# Fitting a minibinder to a phage major tail protein

The site on this TP901-1 family phage major tail protein, from Bacillales, posed a mixed chemical problem. Nonpolar side chains lay among polar and charged ones, on a surface built from strands, loops and a helix. A binder had to cover the greasy parts while leaving the polar groups either a partner or access to water.

Target sequence: MALEYTGSDIIYLVSIPGTDGETYVRPFNQTDGTTSVEADDIELETKDKSETNYGKVSQTVSFGGIMTTGDEAFPYMLNALRKKQYVSITELDMKTKKGEKGVYKLNSFERDNGVGDNVSLSVEAALSGEVTEVTLTDVPEGAPANKADETPDTPAA

Starting minibinder, 90 residues: SEEEEKKEAKINFSYLENMVDYLEDQAEEVVNEDNKEAVETIEKKIEEVKEKIKEAIKKKDFRLARLLMRLLDALISEFYKLIQLIKENQ

This is the structural model for those sequences.
């Protein structure tokens, strides 16, 4: 096992309904992803002193994938955005199986359907509140199972 | 603070509402005369709990809202199981 991380060692999961409340699903054929954490400045400028302090801290995630039959995650997020509802997204470290789970507001969903190309999908979302640490026992599959009748997953609507 | 608790409760409720909406969309694809009553029964229970959550948040009773959201989570699990059973029989 390499000590260094590669892009395939960090994935994003989406929470959807499942047998025990929620289940983590892995968007099929994920491509690039980014988590960005930024802080605003609060500046105090008076005749006596000049100071810069931490303002609001914000976190966003963005990630993409290739539109794939059977994927539940991207359709779930698109539906949430259209209905102005929140989703839970987890950034998972696949080496440790530890993730940062948060509730996100979707900012955008893009579907690029050029003729002759795979259809690519992308989402951007802003964290509401704080992340919490979770640890998974099993990492969800990133592609459809070859045995169609052995599945907790549901085909995309 | 009370305003932070209200915001948190609304966001968590919205998250659960999206799960319900997803299941209702799934149910529409599989509902027929044989399973209609069972589906409508669980959907009615869910709507009743959703209204109670809205009222609890409005009254700033966040402990009650959290308890009701745990109940809603259990109903979501029940609804999911019902939908899977229906799909297996079709």
């Amino acid at each position: 096992m390499a000590l260094e991380y590669t892009g395939s060692d960090i994935i994003y999961l989406v929470s959807i309904p499942g047998t025990d409340g929620e289940t983590y699903v892995r968007p099929f054929n994920q491509t690039d992803g980014t988590t960005s954490v930024e802080a605003d400045d609060i500046e105090l400028e008076t005749k006596d002193k000049s100071e810069t302090n931490y303002g609001k801290v914000s976190q966003t995630v963005s990630f993409g994938g290739i539109m794939t039959t059977g994927d539940e995650a991207f359709p779930y997020m698109l539906n949430a955005l259209r209905k102005k509802q929140y989703v839970s997204i987890t950034e998972l470290d696949m080496k440790t199986k530890k993730g940062e789970k948060g509730v996100y507001k979707l900012n955008s969903f893009e579907r690029d359907n050029g003729v002759g190309d795979n259809v690519s999908l992308s989402v951007e979302a802003a964290l509401s509140g704080e992340v919490t640490e979770v640890t998974l026992t099993d990492v969800p599959e990133g592609a459809p199972a070859n045995k169609a009748d052995e599945t907790p997953d549901t085909p995309a609507a | 603070s009370e305003e932070e608790e209200k915001k948190e409760a609304k966001i968590n409720f919205s998250y659960l509402e999206n799960m319900v909406d997803y299941l209702e969309d799934q149910a529409e694809e599989v509902v027929n005369e044989d399973n209609k009553e069972a589906v409508e029964t669980i959907e009615k229970k869910i709507e009743e709990v959703k209204e109670k959550i809205k009222e609890a948040i409005k009254k700033k009773d966040f402990r009650l809202a959290r308890l009701l959201m745990r109940l809603l989570d259990a109903l979501i699990s029940e609804f999911y199981k019902l939908i899977q059973l229906i799909k297996e029989n079709q």

Nothing was measured in the lab: every structure was predicted, and every effect was judged by computation. Each mutant was made from the incumbent, the best design up to that point, and compared with it. All changes were to the binder, which met the target through its first and third helices.

## The middle of helix 1

Together, E to L at position 17 and M to G at position 19 probably impaired binding severely. Binder E17 had only grazed target Q85, whereas M19 had rested against target S15, I16, P17 and E22. The mutant could not be placed reliably on the target. Glycine removes a side chain and tends to destabilize helices, making it the likelier culprit, but the two changes were not separated.

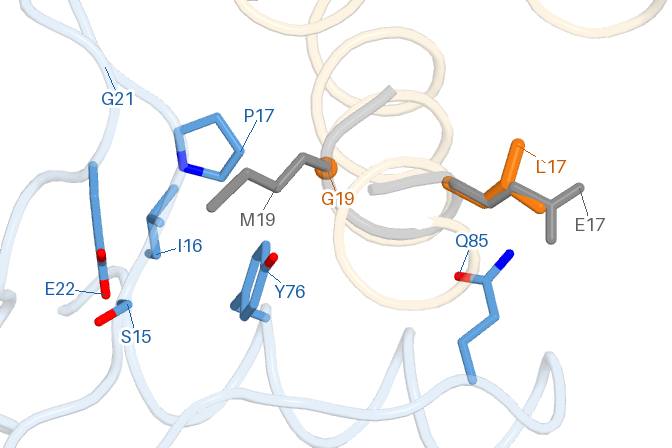
M to G at position 19 and E to L at position 17 near target I16, P17 and Q85, with old side chains gray, new ones orange and target residues blue. In every panel, a dashed line is a polar contact in that particular model; a bond that most other predictions lack is treated as absent in the text.

Carrying E to S at position 17 and L to M at position 23, the binder formed a predicted interaction that roughly matched the incumbent's. Serine still brushed target Q85, and methionine took over leucine's nonpolar contact with target P17. Binder S77 gained a hydrogen bond to the backbone of target G21, without evident benefit. Neither change was kept.

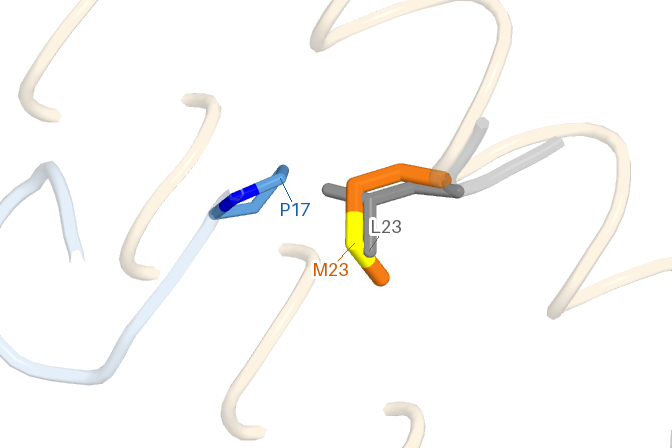
L to M at position 23 beside target P17.

What N to Y at position 18 and K to S at position 87 produced was far weaker predicted binding. Binder N18 had nestled among target Y76, A80 and Q85, hydrogen bonding to Y76 and, through its backbone, to Q85. Binder K87, on helix 3, had no consistent partner. No dependable arrangement emerged for the mutant. Tyrosine may have been too large for asparagine's polar niche, although the paired change left this unproven.

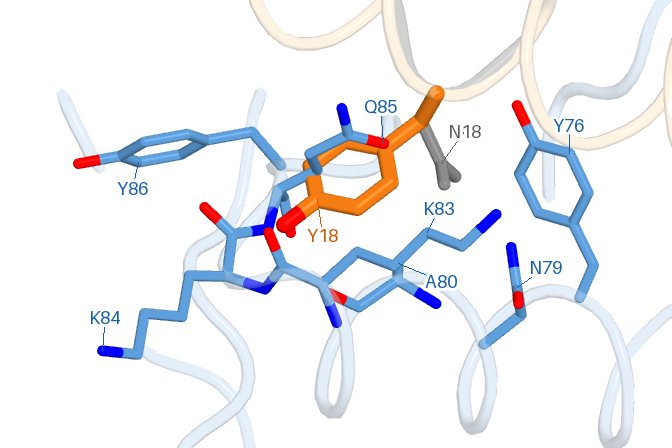
N to Y at position 18, overlaid on the incumbent's pose among target Y76, A80 and Q85.

## The target's proline loop and neighboring strands

A change was made to helix 3: Y to W at position 80. The computed outcome for binding was essentially no difference. Both rings lay against target P17, G18 and T19, and tryptophan added a hydrogen bond to the P17 backbone. Such a bond may merely repay the cost of displacing water. Tyrosine stayed.

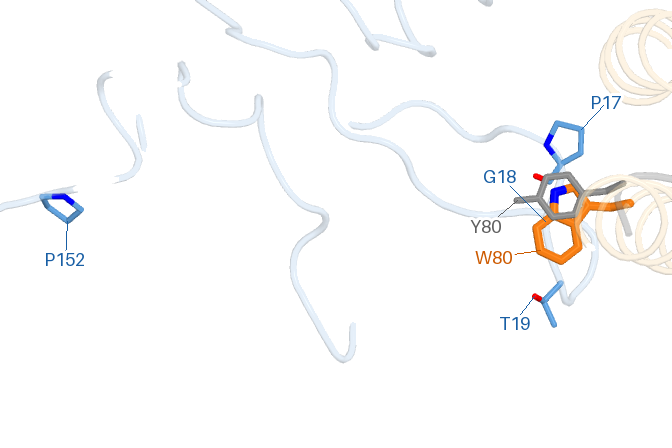
Y to W at position 80 beside target P17, G18 and T19.

Y to M at position 15 with D to K at position 73 rendered the binder far more potent in predicted binding, and this mutant became the incumbent. On helix 1, Y15 had touched target S15, V87 and S88 and hydrogen bonded to target E22. Methionine instead lay against target Y86, S88 and V103.

On helix 3, D73 had scarcely reached target G21, while lysine contacted it and formed a salt bridge with target E22. Binder I76 and S77 also gained contacts with target G21 and D20, respectively. A positive charge plausibly suited this acidic loop, and a flexible nonpolar chain the strands, but neither change could be credited alone.

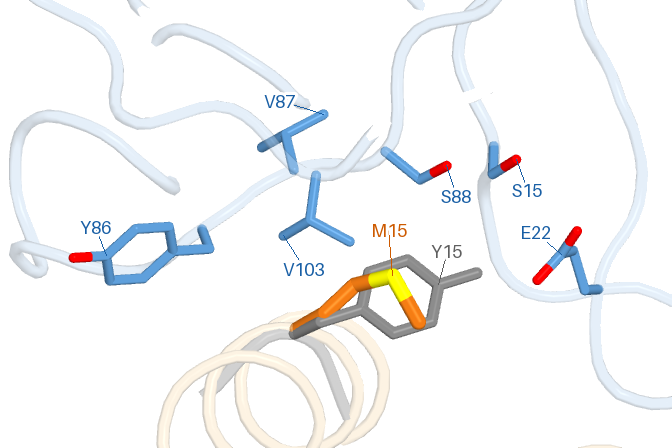
Y to M at position 15 among target E22, Y86, S88 and V103.

All told, the mutant with M to I at position 19 was predicted to bind much more weakly. Isoleucine retained target P17 and E22 but lost S15 and I16. Elsewhere along helix 1, I11 lost target S128, S14 no longer pressed against target Y86, and D25 lost its salt bridge to target K83. Isoleucine branches next to the backbone, which may have disturbed the seating of the whole helix.

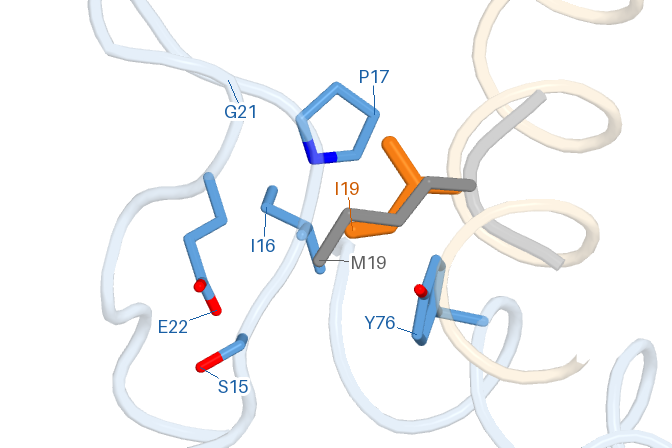
M to I at position 19 near target S15, I16, P17 and E22.

M to F at position 15 probably impaired binding. Phenylalanine gave up target Y86 and V103 and lay against target S15, V87 and S88, much as the original tyrosine had. In this incumbent, a rigid ring apparently could not follow methionine's path.

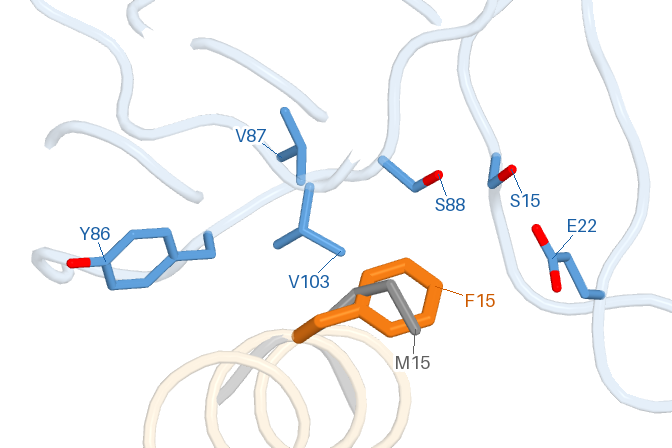
M to F at position 15 among target S15, Y86, V87, S88 and V103.

Carrying M to L at position 19, the binder formed a modelled interaction about as strong as the incumbent's. Leucine lost target S15 and E22 but held I16 and P17, while binder I76 slipped off that proline. The contrast with isoleucine suggested that reaching target I16, or branching farther from the backbone, mattered more than hydrophobicity alone. Methionine was retained.

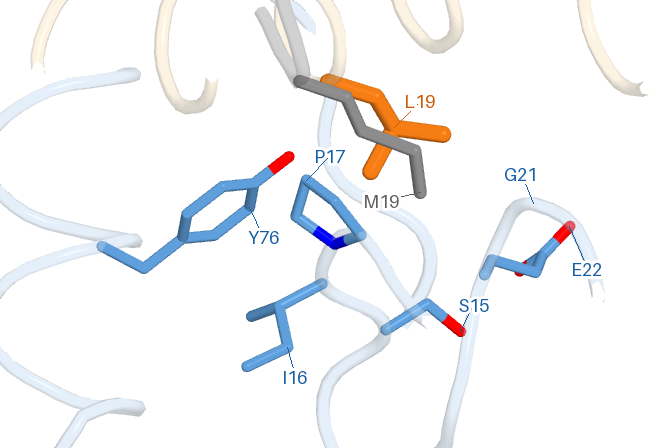
M to L at position 19 near target S15, I16, P17 and E22.

What S to Q at position 77 produced was practically unaltered predicted binding. Glutamine stayed against target D20 but lost serine's hydrogen bond to the backbone of target T19. On helix 1, N18 gained contacts with target Y76, S14 shifted its packing from target Y86 to Q85, and I11 lost target V103 and S128. Gains and losses may have cancelled, and serine stayed.

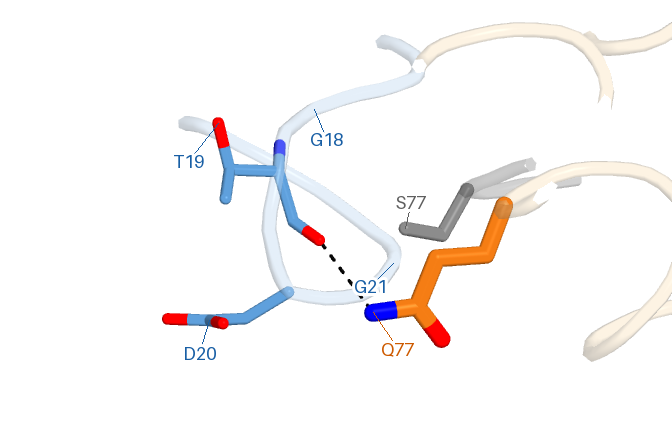
S to Q at position 77 beside target T19 and D20.

## Helix 1 along target K83 to S88

A change was made to helix 1: I to A at position 11. The predicted outcome was a large improvement in binding, and the mutant became the incumbent. Isoleucine had touched target Y86, V103 and S128, whereas alanine reached only Y86. These contacts did not explain the gain. Alanine favors helices, and its small size may have relieved crowding near binder M15, one turn away.

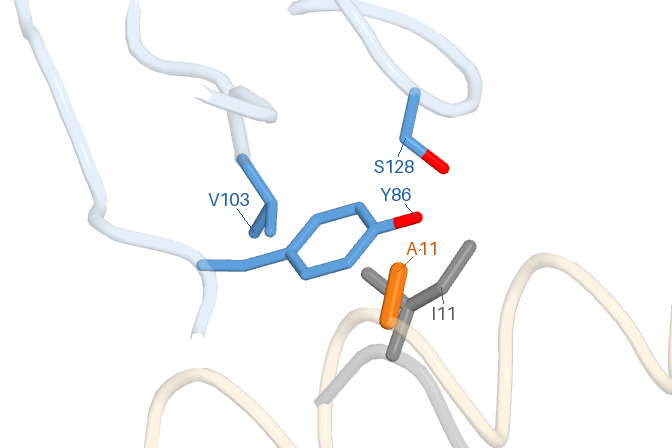
I to A at position 11 near target Y86, V103 and S128.

S to L at position 14 with E to H at position 17 rendered the binder less potent in computed binding. Binder S14 had hydrogen bonded to target Q85 and the backbone of Y86. Leucine still touched Y86 but could make neither bond, while histidine, like glutamate, only skimmed Q85.

Binder A11 moved from target Y86 to V103 and S128, binder M15 and N18 lost target Y86 and A80, respectively, and binder E8 gained a hydrogen bond to the backbone of target E130. Losing the serine hydroxyl seemed the likeliest cause, though it was not tested alone.

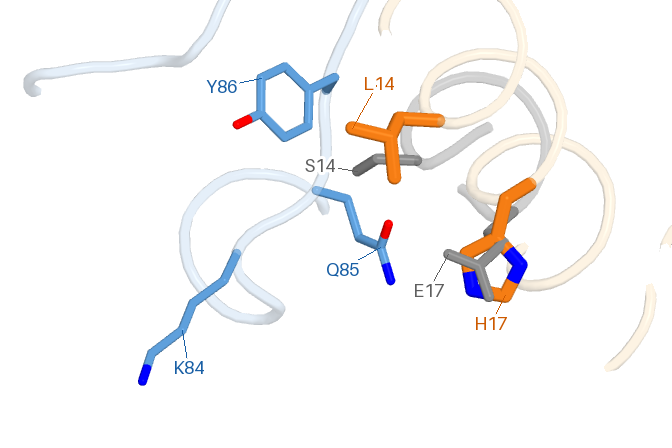
S to L at position 14 and E to H at position 17 beside target K84, Q85 and Y86.

All told, M to F at position 15, now made alongside A11, was predicted to leave binding about the same. Phenylalanine exchanged target V103 for target S15 but this time kept Y86, along with V87 and S88. Binder M19 also gained contact with target E22. The smaller neighbor may have made room for the ring, a reminder that a change's effect can depend on its surroundings. Methionine stayed.

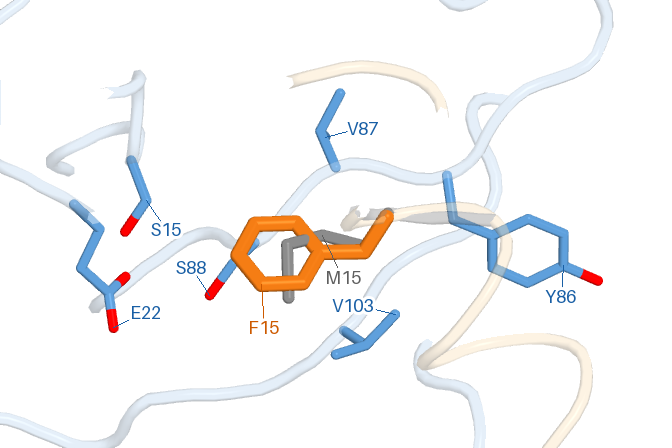
M to F at position 15 beside target S15, Y86, V87, S88 and V103.

D to E at position 25 probably made no difference to binding. Either acid formed a salt bridge with target K83, whose flexible side chain could presumably accommodate both lengths. Binder D21 gained a salt bridge to the same lysine, to no apparent advantage, and the change was dropped.

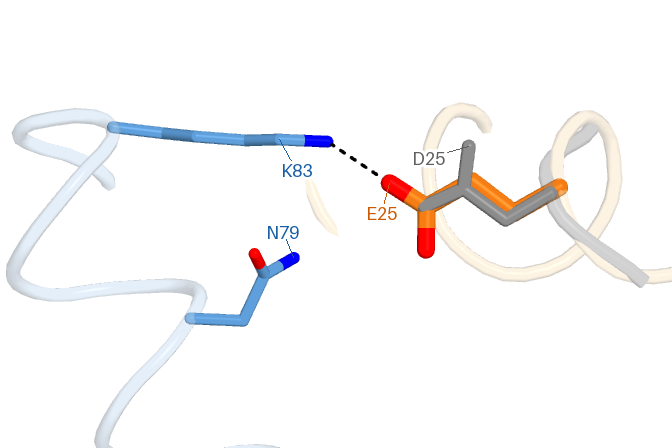
D to E at position 25 near target N79 and K83.

## Helix 3 over the loop

Carrying I to V at position 76 and K to N at position 81, the binder formed a predicted interaction on a par with the incumbent's. Valine preserved the contacts with target P17 and G21. Asparagine touched target T19, as lysine had, and added a hydrogen bond to its backbone, while binder M15 lost target V103. The loop seemed to tolerate shorter side chains here, but neither was adopted.

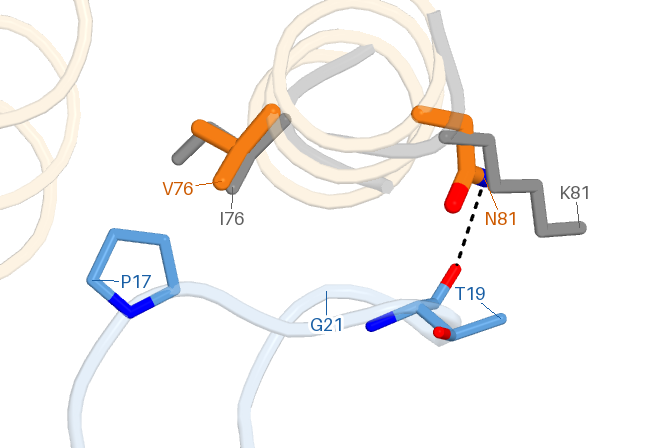
I to V at position 76 and K to N at position 81 beside target P17, T19 and G21.

What Y to F at position 80 produced was much the same computed binding. The ring still covered target P17, G18 and T19, suggesting that the hydroxyl was dispensable. Target Q85 traded its hydrogen bond with binder S14 for bonds with binder D21 and the N18 backbone, and binder M15 lost target V103. The incumbent remained.

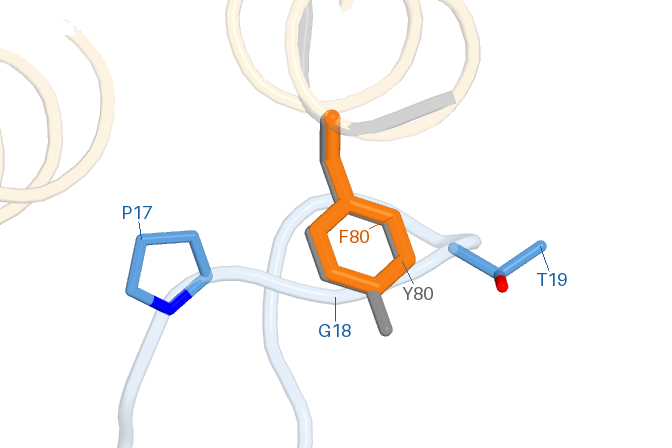
Y to F at position 80 beside target P17, G18 and T19.

## The whole interface

The best design carried I to A at position 11, Y to M at position 15 and D to K at position 73, and was predicted to bind far better than the start.

Final sequence: SEEEEKKEAKANFSMLENMVDYLEDQAEEVVNEDNKEAVETIEKKIEEVKEKIKEAIKKKDFRLARLLMRLLKALISEFYKLIQLIKENQ

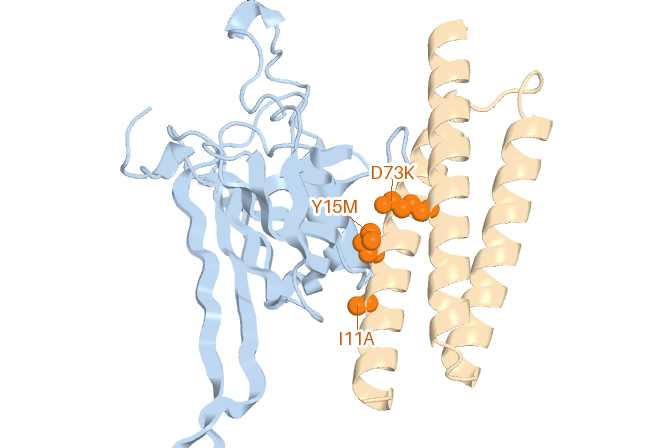
The final complex, with the target pale blue, the binder pale orange and side chains that differ from the start as orange spheres.

On binder helix 1, the predictions favored a small residue at position 11 and methionine at 15, facing target Y86 and the nearby strands. Position 19 suited methionine or leucine, both of which reached target I16 and P17. Small hydrogen-bonding residues appeared worth preserving at 14 and 18, and either acid served at 25, opposite target K83.

On helix 3, the favored design placed lysine at 73 against target E22, although its benefit was seen only together with binder M15. Every aromatic ring tried at 80 served about equally against the proline loop, and positions 76, 77 and 81 allowed some latitude.

The predictions argued against isoleucine at 19 and against phenylalanine at 15 while position 11 was bulky. On the weaker evidence of paired changes, they also discouraged glycine at 19 and large side chains at 14 or 18.